The starting design is a helical minibinder of 63 residues, set against the DNA repair protein RecO from Thermocrinis, or possibly one domain of it.

Target sequence: MSAKAKVIVIKKFLVGEWDLLAYAYGTVGRCKIFVKRGFHPEESYCGFFEPFNLLTIDYHQSGDLLILNDLVSAKLYSYLALKSYDRFLWMSKVLQTILRWVAYYDSSIFKLLQSFLLLDVKNHNVFDIKLKVSLIKAMGIYRKVEDSSLASIIEKIDQENSLDRLERLRLSEKIYRSINEILEDILKGTLD

Starting design: DKEEFYFFFFSFFYSLYEQGNEEKLEEFYEQFKKEVGDNEDDDERDILKYMKFLLKELRKRKR

Structure prediction before any mutation:
Amino acid sequence: MSAKAKVIVIKKFLVGEWDLLAYAYGTVGRCKIFVKRGFHPEESYCGFFEPFNLLTIDYHQSGDLLILNDLVSAKLYSYLALKSYDRFLWMSKVLQTILRWVAYYDSSIFKLLQSFLLLDVKNHNVFDIKLKVSLIKAMGIYRKVEDSSLASIIEKIDQENSLDRLERLRLSEKIYRSINEILEDILKGTLD
Amino acid sequence: DKEEFYFFFFSFFYSLYEQGNEEKLEEFYEQFKKEVGDNEDDDERDILKYMKFLLKELRKRKR
């Protein structure tokens, strides 16, 4: 029986001569999508199954694979990564960050992924902290940070909603690494 | 995790090559090369080699 899903494409692989296997995350959680002849030059699928694209697919399940029946719609977010190398790096970082810690579908997390993915920002370290704090809160795993100076900085970033102010916030690489270690320790606890 | 991050580079750059987008492939190669500098690790070196190979192949195709 066929079904529909919304997914963000993570990566693609060639299978055999011209078939495509895409890894994705969306309304069905993490999934693998098999696209018959997806790399074939006469088919139009290859450009749609690019990293970062938001696809609505019609599929049927075969074991642990989603077999593509039809591509219903696409938002070609991969073109945003073409605008600049910096944007490609940010979009890659967002996708990697979410998928490192999240396997199951959650509507708040999927919304978070999409909103951060589309940001055109240069201050990657500050926005990475913002993303990770937002993810921790969406997962309901917040716990107190014992170092009062680092906790204050995290709270300042968490409470700030102005993109311009976040872009101007100066954060040393040393302090970023310390905060990132704390946030990743919190996220790592969810894997146990 | 570093390996997963670099896989985005390999996949995306191959797509640029397939599309014939020499301008963006060269732009991203030069910016990545600038970012890694003279002290690239083995993974960064492999990415640079792959991007350079793709540029050479694309230029041959357009010749």

The binder's first helix presents a row of aromatic rings. Phe5, Phe8, Phe9 and Phe12 lie along a largely helical, nonpolar stretch of the target that includes Leu82, Phe88, Leu89 and Leu95, while Phe7 rests against target strand residues Lys11 and Phe13. From the second helix, Phe28, Gln31, Phe32 and Glu35 gather around the target's Tyr85. All structures and binding effects described here are computed predictions, and none has been measured. Each candidate is built from, and compared with, the best design so far, called the parent.

The first candidate is Phe5→Leu/Lys60→Arg. Phe5 lies against the target's Ser92 and Gln96, whereas Lys60, in the third helix, makes no lasting contact with RecO. The candidate ranks about level with the parent, which stays in place. Its position on the target is uncertain, so the tie says little about how leucine fits.

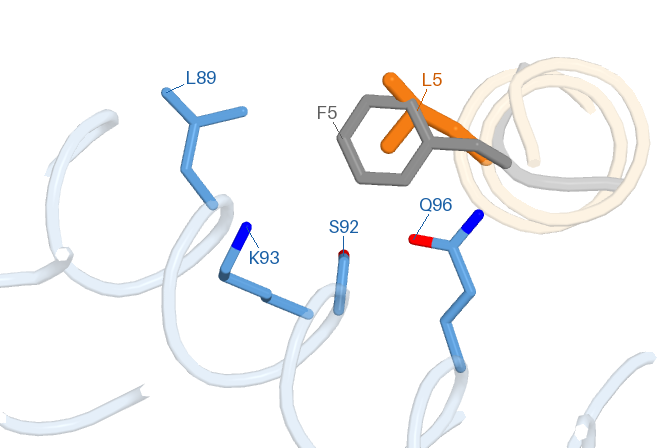
Phe5→Leu beside target Leu89, Ser92, Lys93 and Gln96, with the old side chain in gray, the new one in orange and the target's residues in blue. Dashes in these pictures mark polar contacts in a single prediction; the description keeps to bonds found in a majority of the models.

Phe28→Ile/Glu35→Gly alters the second helix, where Phe28 touches the target's Ser84, Tyr85 and Phe88, and Glu35 hydrogen-bonds to Tyr85. The pair is expected to hurt. No reliable placement emerges, but losing both a broad ring and a hydrogen-bonding side chain plausibly loosens the hold around the tyrosine.

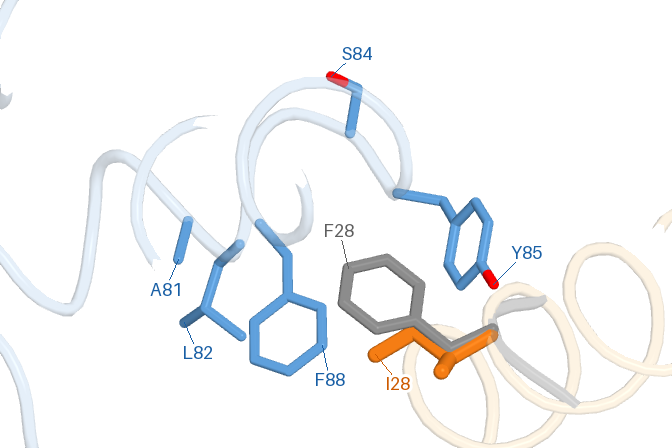
Phe28→Ile, laid onto the parent's pose, near target Leu82, Ser84, Tyr85 and Phe88.

Leu16→Ile/Glu35→Asp reshapes a residue that only grazes the target's Leu82 and shortens the acid bonded to its Tyr85. This candidate ranks far better and becomes the parent. Ile16 now sits against Leu82, and Asp35 lies against Tyr85 while keeping the hydrogen bond. The first helix also shifts its contacts: Phe5 and Phe8 gain the target's Phe88, and Phe8 its Phe52, although Asp1, Phe5 and Phe9 each give up an earlier interaction. A snugger nonpolar fit is the likely benefit, but neither edit can be credited alone.

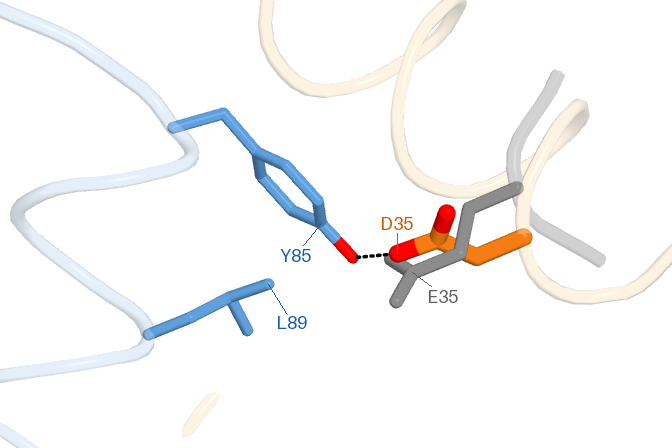
Glu35→Asp with target Tyr85 and Leu89.

In Phe5→Leu/Ser11→Asn, the ring being replaced now rests on the target's Phe88 and Leu89, and the serine has no regular partner. The result ranks worse. Asn11 reaches the target's Lys11 and hydrogen-bonds to the backbone of its Lys12, but Leu5 meets Gln96 instead of the hydrophobic pair. Binder Phe8 also loses target Pro51 and Phe52, and binder Glu27 loses a hydrogen bond to the Tyr85 backbone. These losses seem to outweigh the gains.

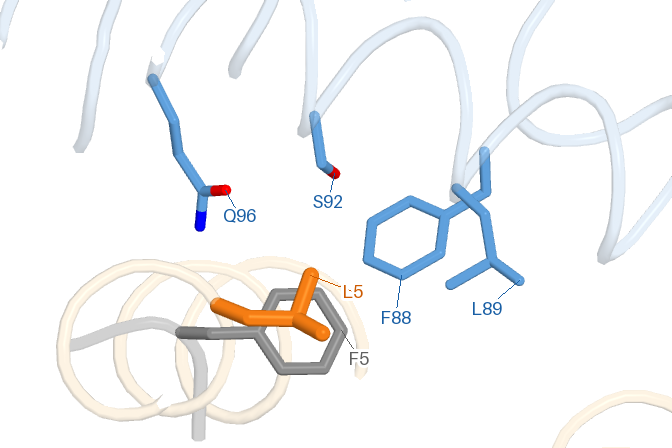
Phe5→Leu with target Phe88, Leu89, Ser92 and Gln96.

Phe5→Tyr/Phe12→Gln adds a hydroxyl to that same ring and replaces Phe12, which nestles among the target's Pro51, Ala81, Leu82 and Phe88. The edits are expected to hurt badly, and the binder can no longer be placed with confidence. Either polar group might be costly to bury in such oily surroundings.

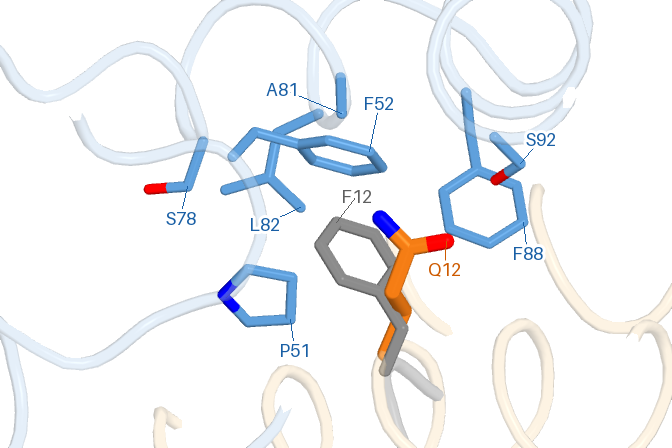
Phe12→Gln, laid onto the parent's pose, among target Pro51, Ala81, Leu82 and Phe88.

Phe8→Ile/Phe12→Asn changes Phe12 together with its neighbor one turn away, which spans the target's Pro51, Phe52, Phe88, Ser92 and Leu95. The candidate ranks far worse, with an uncertain binding geometry. Two smaller side chains, one of them polar, probably leave the middle of the interface underfilled.

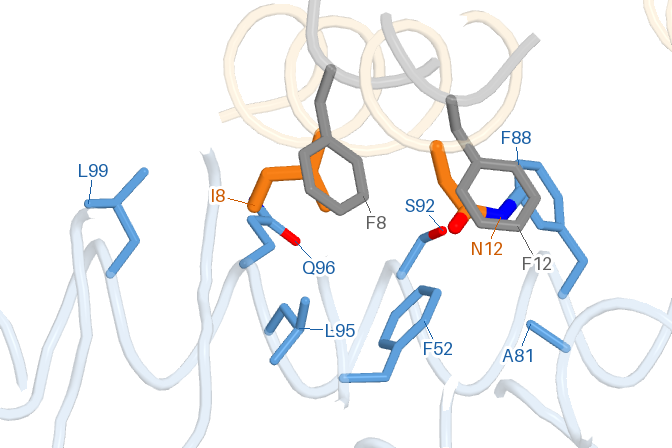
Phe8→Ile/Phe12→Asn with target Phe52, Ala81, Phe88, Ser92 and Leu95.

Next comes Gln19→Phe/Glu27→Thr. Gln19 just brushes the target's Leu82, while Glu27 hydrogen-bonds to the backbone of its Tyr85. A large drop in rank follows. Phe19 finds only a glancing contact with target Tyr79, and Thr27 has no stable partner. Threonine is probably too short to reach the backbone, and the added ring offers little in exchange.

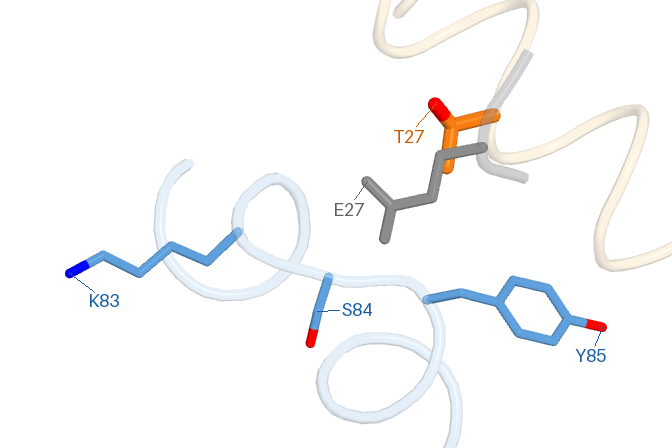
Glu27→Thr near target Lys83, Ser84 and Tyr85.

Gln31→Gly/Asp35→Gln replaces two residues that lie against the target's Tyr85, the aspartate also hydrogen-bonding to it. This combination is expected to hurt. Gln35 keeps the bond without the close packing, Gly31 hardly reaches the ring, and binder Phe32 loses it too. A hydrogen bond alone apparently does not make up for a less enclosed tyrosine, and glycine may also weaken the helix.

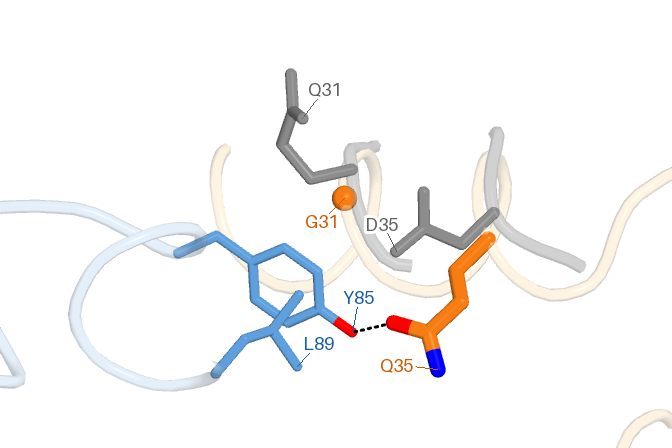
Gln31→Gly/Asp35→Gln with target Tyr85 and Leu89.

Asp1→His/Gln31→Met combines an edit at the amino terminus, now only lightly touching the target's Gln96 and Arg100, with another at the glutamine beside its Tyr85. The candidate ranks far worse. Removing a negative charge near Arg100 could matter, but the modelled placement is too doubtful for contacts to explain the result.

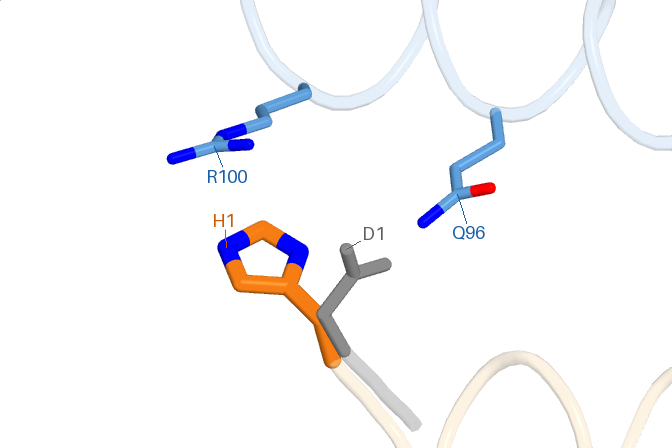
Asp1→His, laid onto the parent's pose, near target Gln96 and Arg100.

Phe8→Met/Ser11→Asn exchanges the ring that reaches from target Pro51 to Leu95 for a flexible chain, and enlarges the unengaged serine. The edits are expected to help, and both are carried forward. Met8 touches the target's Phe52, Ser92 and Gln96, while Asn11 again meets its Lys11 and bonds to the Lys12 backbone. Binder Glu4 gains a salt bridge to target Lys11, Phe5 regains Ser92, and Asp1 recovers a backbone hydrogen bond with Gln96. Methionine may let the helix settle while keeping the site nonpolar. Asn11 also appeared in a candidate that ranked worse, so its bond does not guarantee a gain.

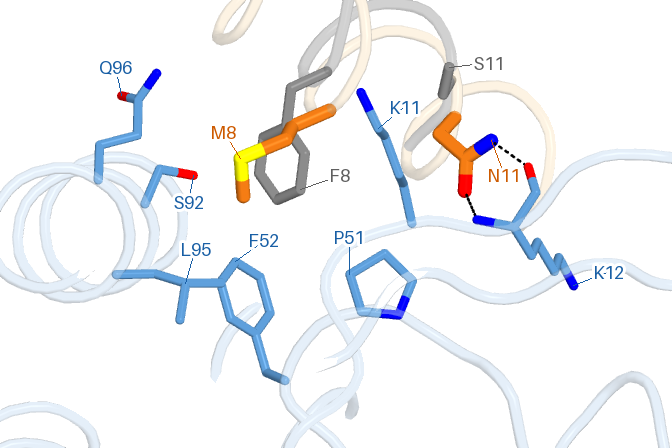
Phe8→Met/Ser11→Asn with target Lys11, Lys12, Phe52, Ser92 and Gln96.

Asn21→Arg/Glu27→Arg places positive charges at a loop residue that skims the target's Leu82 and at the glutamate bonded to its Tyr85 backbone. Against the new parent, this ranks far worse. Arg21 does lie against Leu82, but Arg27 holds nothing consistently. Arginine cannot accept a hydrogen bond as a carboxylate does, and extra positive charge may be unwelcome near target Lys83.

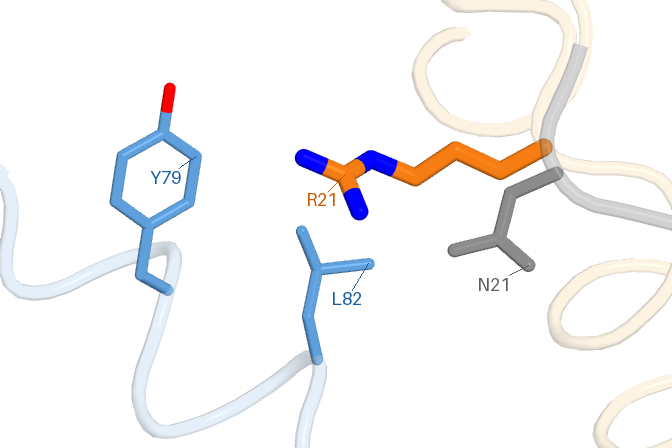
Asn21→Arg near target Tyr79 and Leu82.

Glu4→Asp/Glu27→Asn shortens both the salt-bridge partner of target Lys11 and the hydrogen-bond partner of target Tyr85. A large penalty is predicted. Asp4 preserves the salt bridge, but Asn27 falls out of contact, and binder Lys24 loses its hydrogen bond to the backbone of target Lys83. Suspicion again falls on position 27, where glutamate's reach and charge may both be needed.

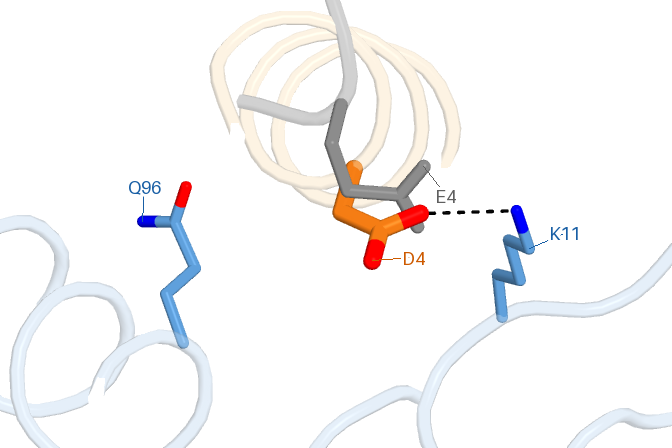
Glu4→Asp with target Lys11 and Gln96.

Phe5→Ile/Asp35→Asn removes the ring lying across the target's Phe88, Leu89 and Ser92, and neutralizes the aspartate at its Tyr85. These edits are expected to hurt considerably. Asn35 keeps the aspartate's contacts, whereas Ile5 touches only target Gln96, and the bond from binder Glu27 to Tyr85 disappears. New contacts from Asn11 and Ser15 to target Lys12 do not compensate. The vacated hydrophobic patch is a likely cause, though the lost charge may contribute.

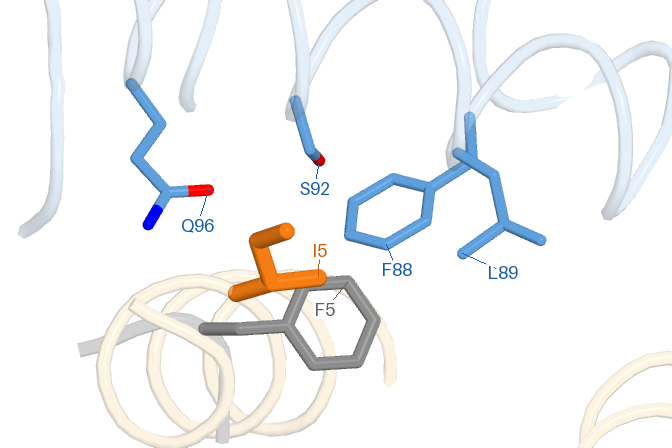
Phe5→Ile with target Phe88, Leu89, Ser92 and Gln96.

Glu4→Leu/Leu25→Ala gives up the salt bridge to target Lys11 and trims a second-helix residue that does not regularly meet RecO. The candidate ranks better and takes over as parent. Leu4 lies against the target's Lys11 and Gln96, whose side chains both offer nonpolar stems. Met8 gains target Ile10, Asn11 gains Pro51 and Phe12 gains Ser78, while Asp1 and Met8 let go of Gln96. Packing may be worth more here than an exposed ion pair, though Ala25, still out of contact, could act through the binder's fold.

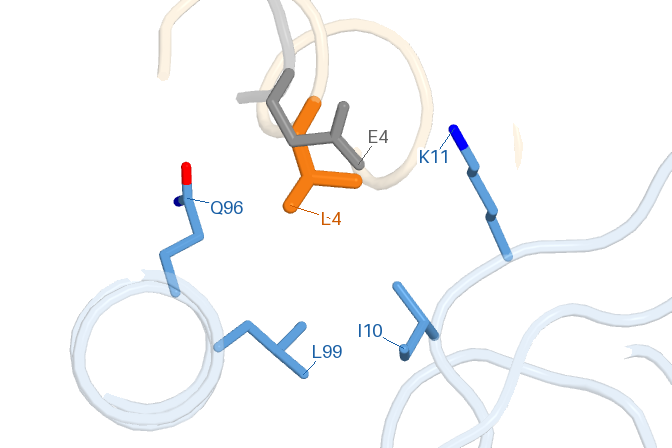
Glu4→Leu with target Ile10, Lys11, Gln96 and Leu99.

Leu4→Glu/Phe5→Leu reverses the edit beside target Lys11 and Gln96, and replaces the ring on target Phe88, Leu89 and Ser92. It ranks far worse. The salt bridge returns, but Leu5 makes only faint contacts, and the recent gains at target Ile10, Pro51 and Ser78 vanish. Since Ala25 remains, it is evidently not enough to sustain that arrangement.

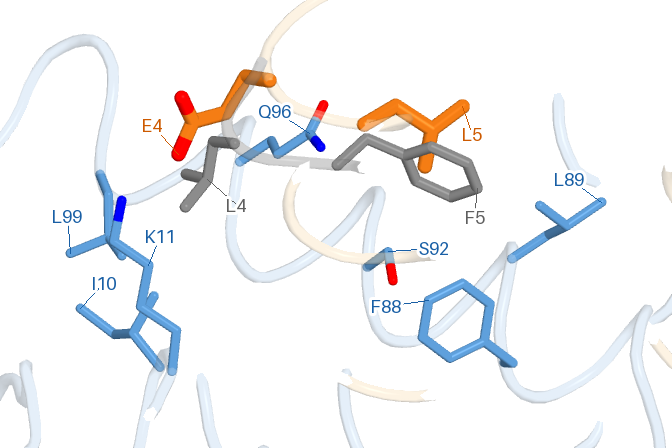
Leu4→Glu/Phe5→Leu with target Ile10, Lys11, Phe88, Leu89, Ser92 and Gln96.

Phe5→Leu/Gln31→Gly takes away that same ring along with the glutamine flanking target Tyr85. The pair is expected to hurt. Both replacements only skim the target, binder Met8 loses Ile10, and binder Phe32 loses Tyr85, as it did with the earlier Gly31. Both helices appear to lose packing.

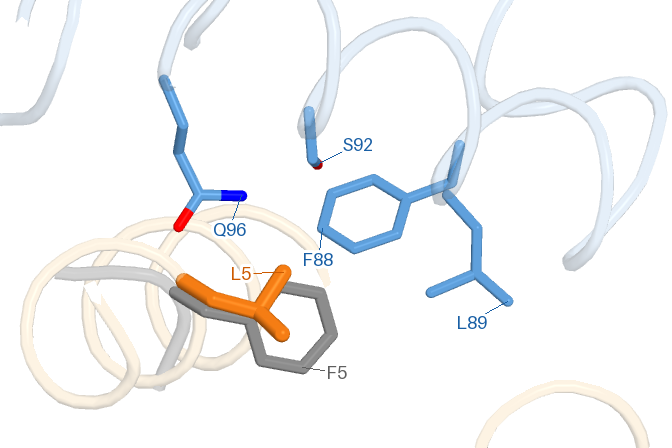
Phe5→Leu near target Phe88, Leu89, Ser92 and Gln96.

Phe5→Leu/Gln19→Arg pairs the edit over target Phe88, Leu89 and Ser92 with one at the glutamine grazing target Leu82. The candidate ranks worse than its parent. Arg19 lies against target Tyr79 and hydrogen-bonds to it, but Leu5 is again loosely engaged and binder Glu27 loses its bond to Tyr85. The milder declines here and with Gly31, both retaining Leu4, suggest that restoring Glu4 carried a cost of its own.

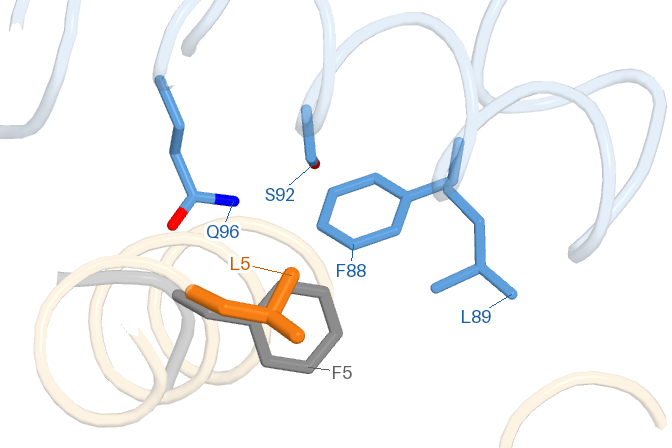
Phe5→Leu alongside target Phe88, Leu89, Ser92 and Gln96.

Phe12→His/Glu27→Arg alters the ring seated among the target's Ser78, Ala81, Leu82 and Phe88, and the glutamate bonded to its Tyr85 backbone. This is expected to hurt severely, and the binder's placement becomes unreliable. Histidine is aromatic but probably too polar for the site, although Arg27 may account for much of the loss.

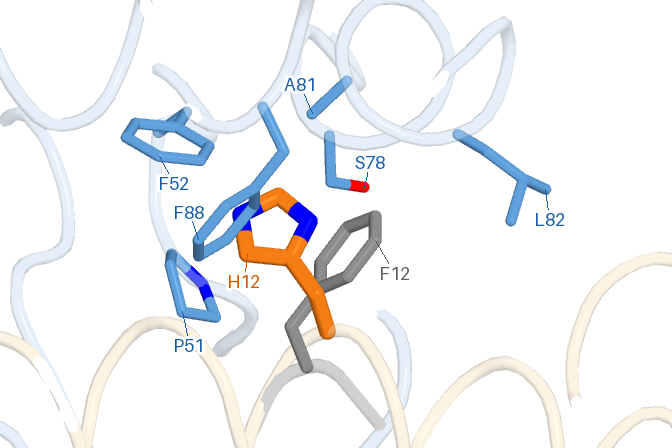
Phe12→His, laid onto the parent's pose, among target Ser78, Ala81, Leu82 and Phe88.

The best design overall therefore carries Glu4→Leu/Phe8→Met/Ser11→Asn/Leu16→Ile/Leu25→Ala/Glu35→Asp. It ranks far better than the starting design, and its interface is predicted with confidence.

Final design: DKELFYFMFFNFFYSIYEQGNEEKAEEFYEQFKKDVGDNEDDDERDILKYMKFLLKELRKRKR

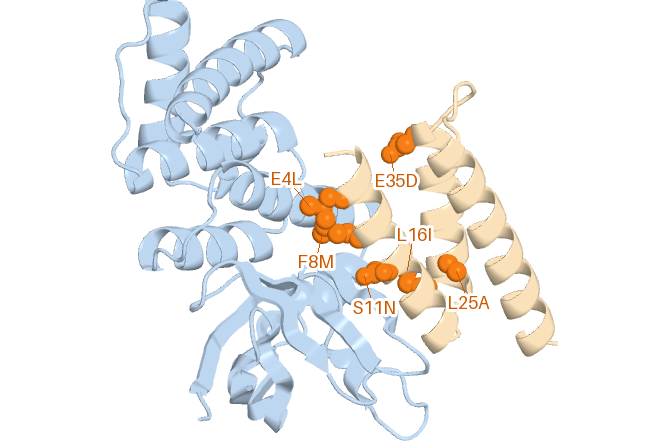
The whole final complex, with the target in pale blue, the binder in pale orange and the side chains that differ from the start as orange spheres.

For this surface of RecO, the predictions favor a hydrophobic first helix with hydrogen bonds at its margins, although paired edits make each single-position preference an inference. Binder Phe5, Phe9 and Phe12 cover the region around target Phe88, flexible Met8 reaches Ile10 and Phe52, and Ile16 meets Leu82. Toward the target's strands, Leu4 and Phe7 flank its Lys11, Asn11 bonds to its Lys12 backbone, and Ser15 to nearby Glu50. On the second helix, the predictions favor enclosing target Tyr85 with Phe28, Gln31, Phe32 and a short acid at position 35, while Lys24 and Glu27 hold the target backbone at Leu82, Lys83 and Tyr85.

The changes to avoid are polar residues at binder position 12, glycine beside the target's tyrosine, and replacement of Glu27, since every candidate with an edit there ranks far worse. Phe5 is also best kept: apart from an early, structurally uncertain tie, each candidate that replaces it ranks worse. A new salt bridge or peripheral hydrogen bond is not expected to repay the loss of these central contacts.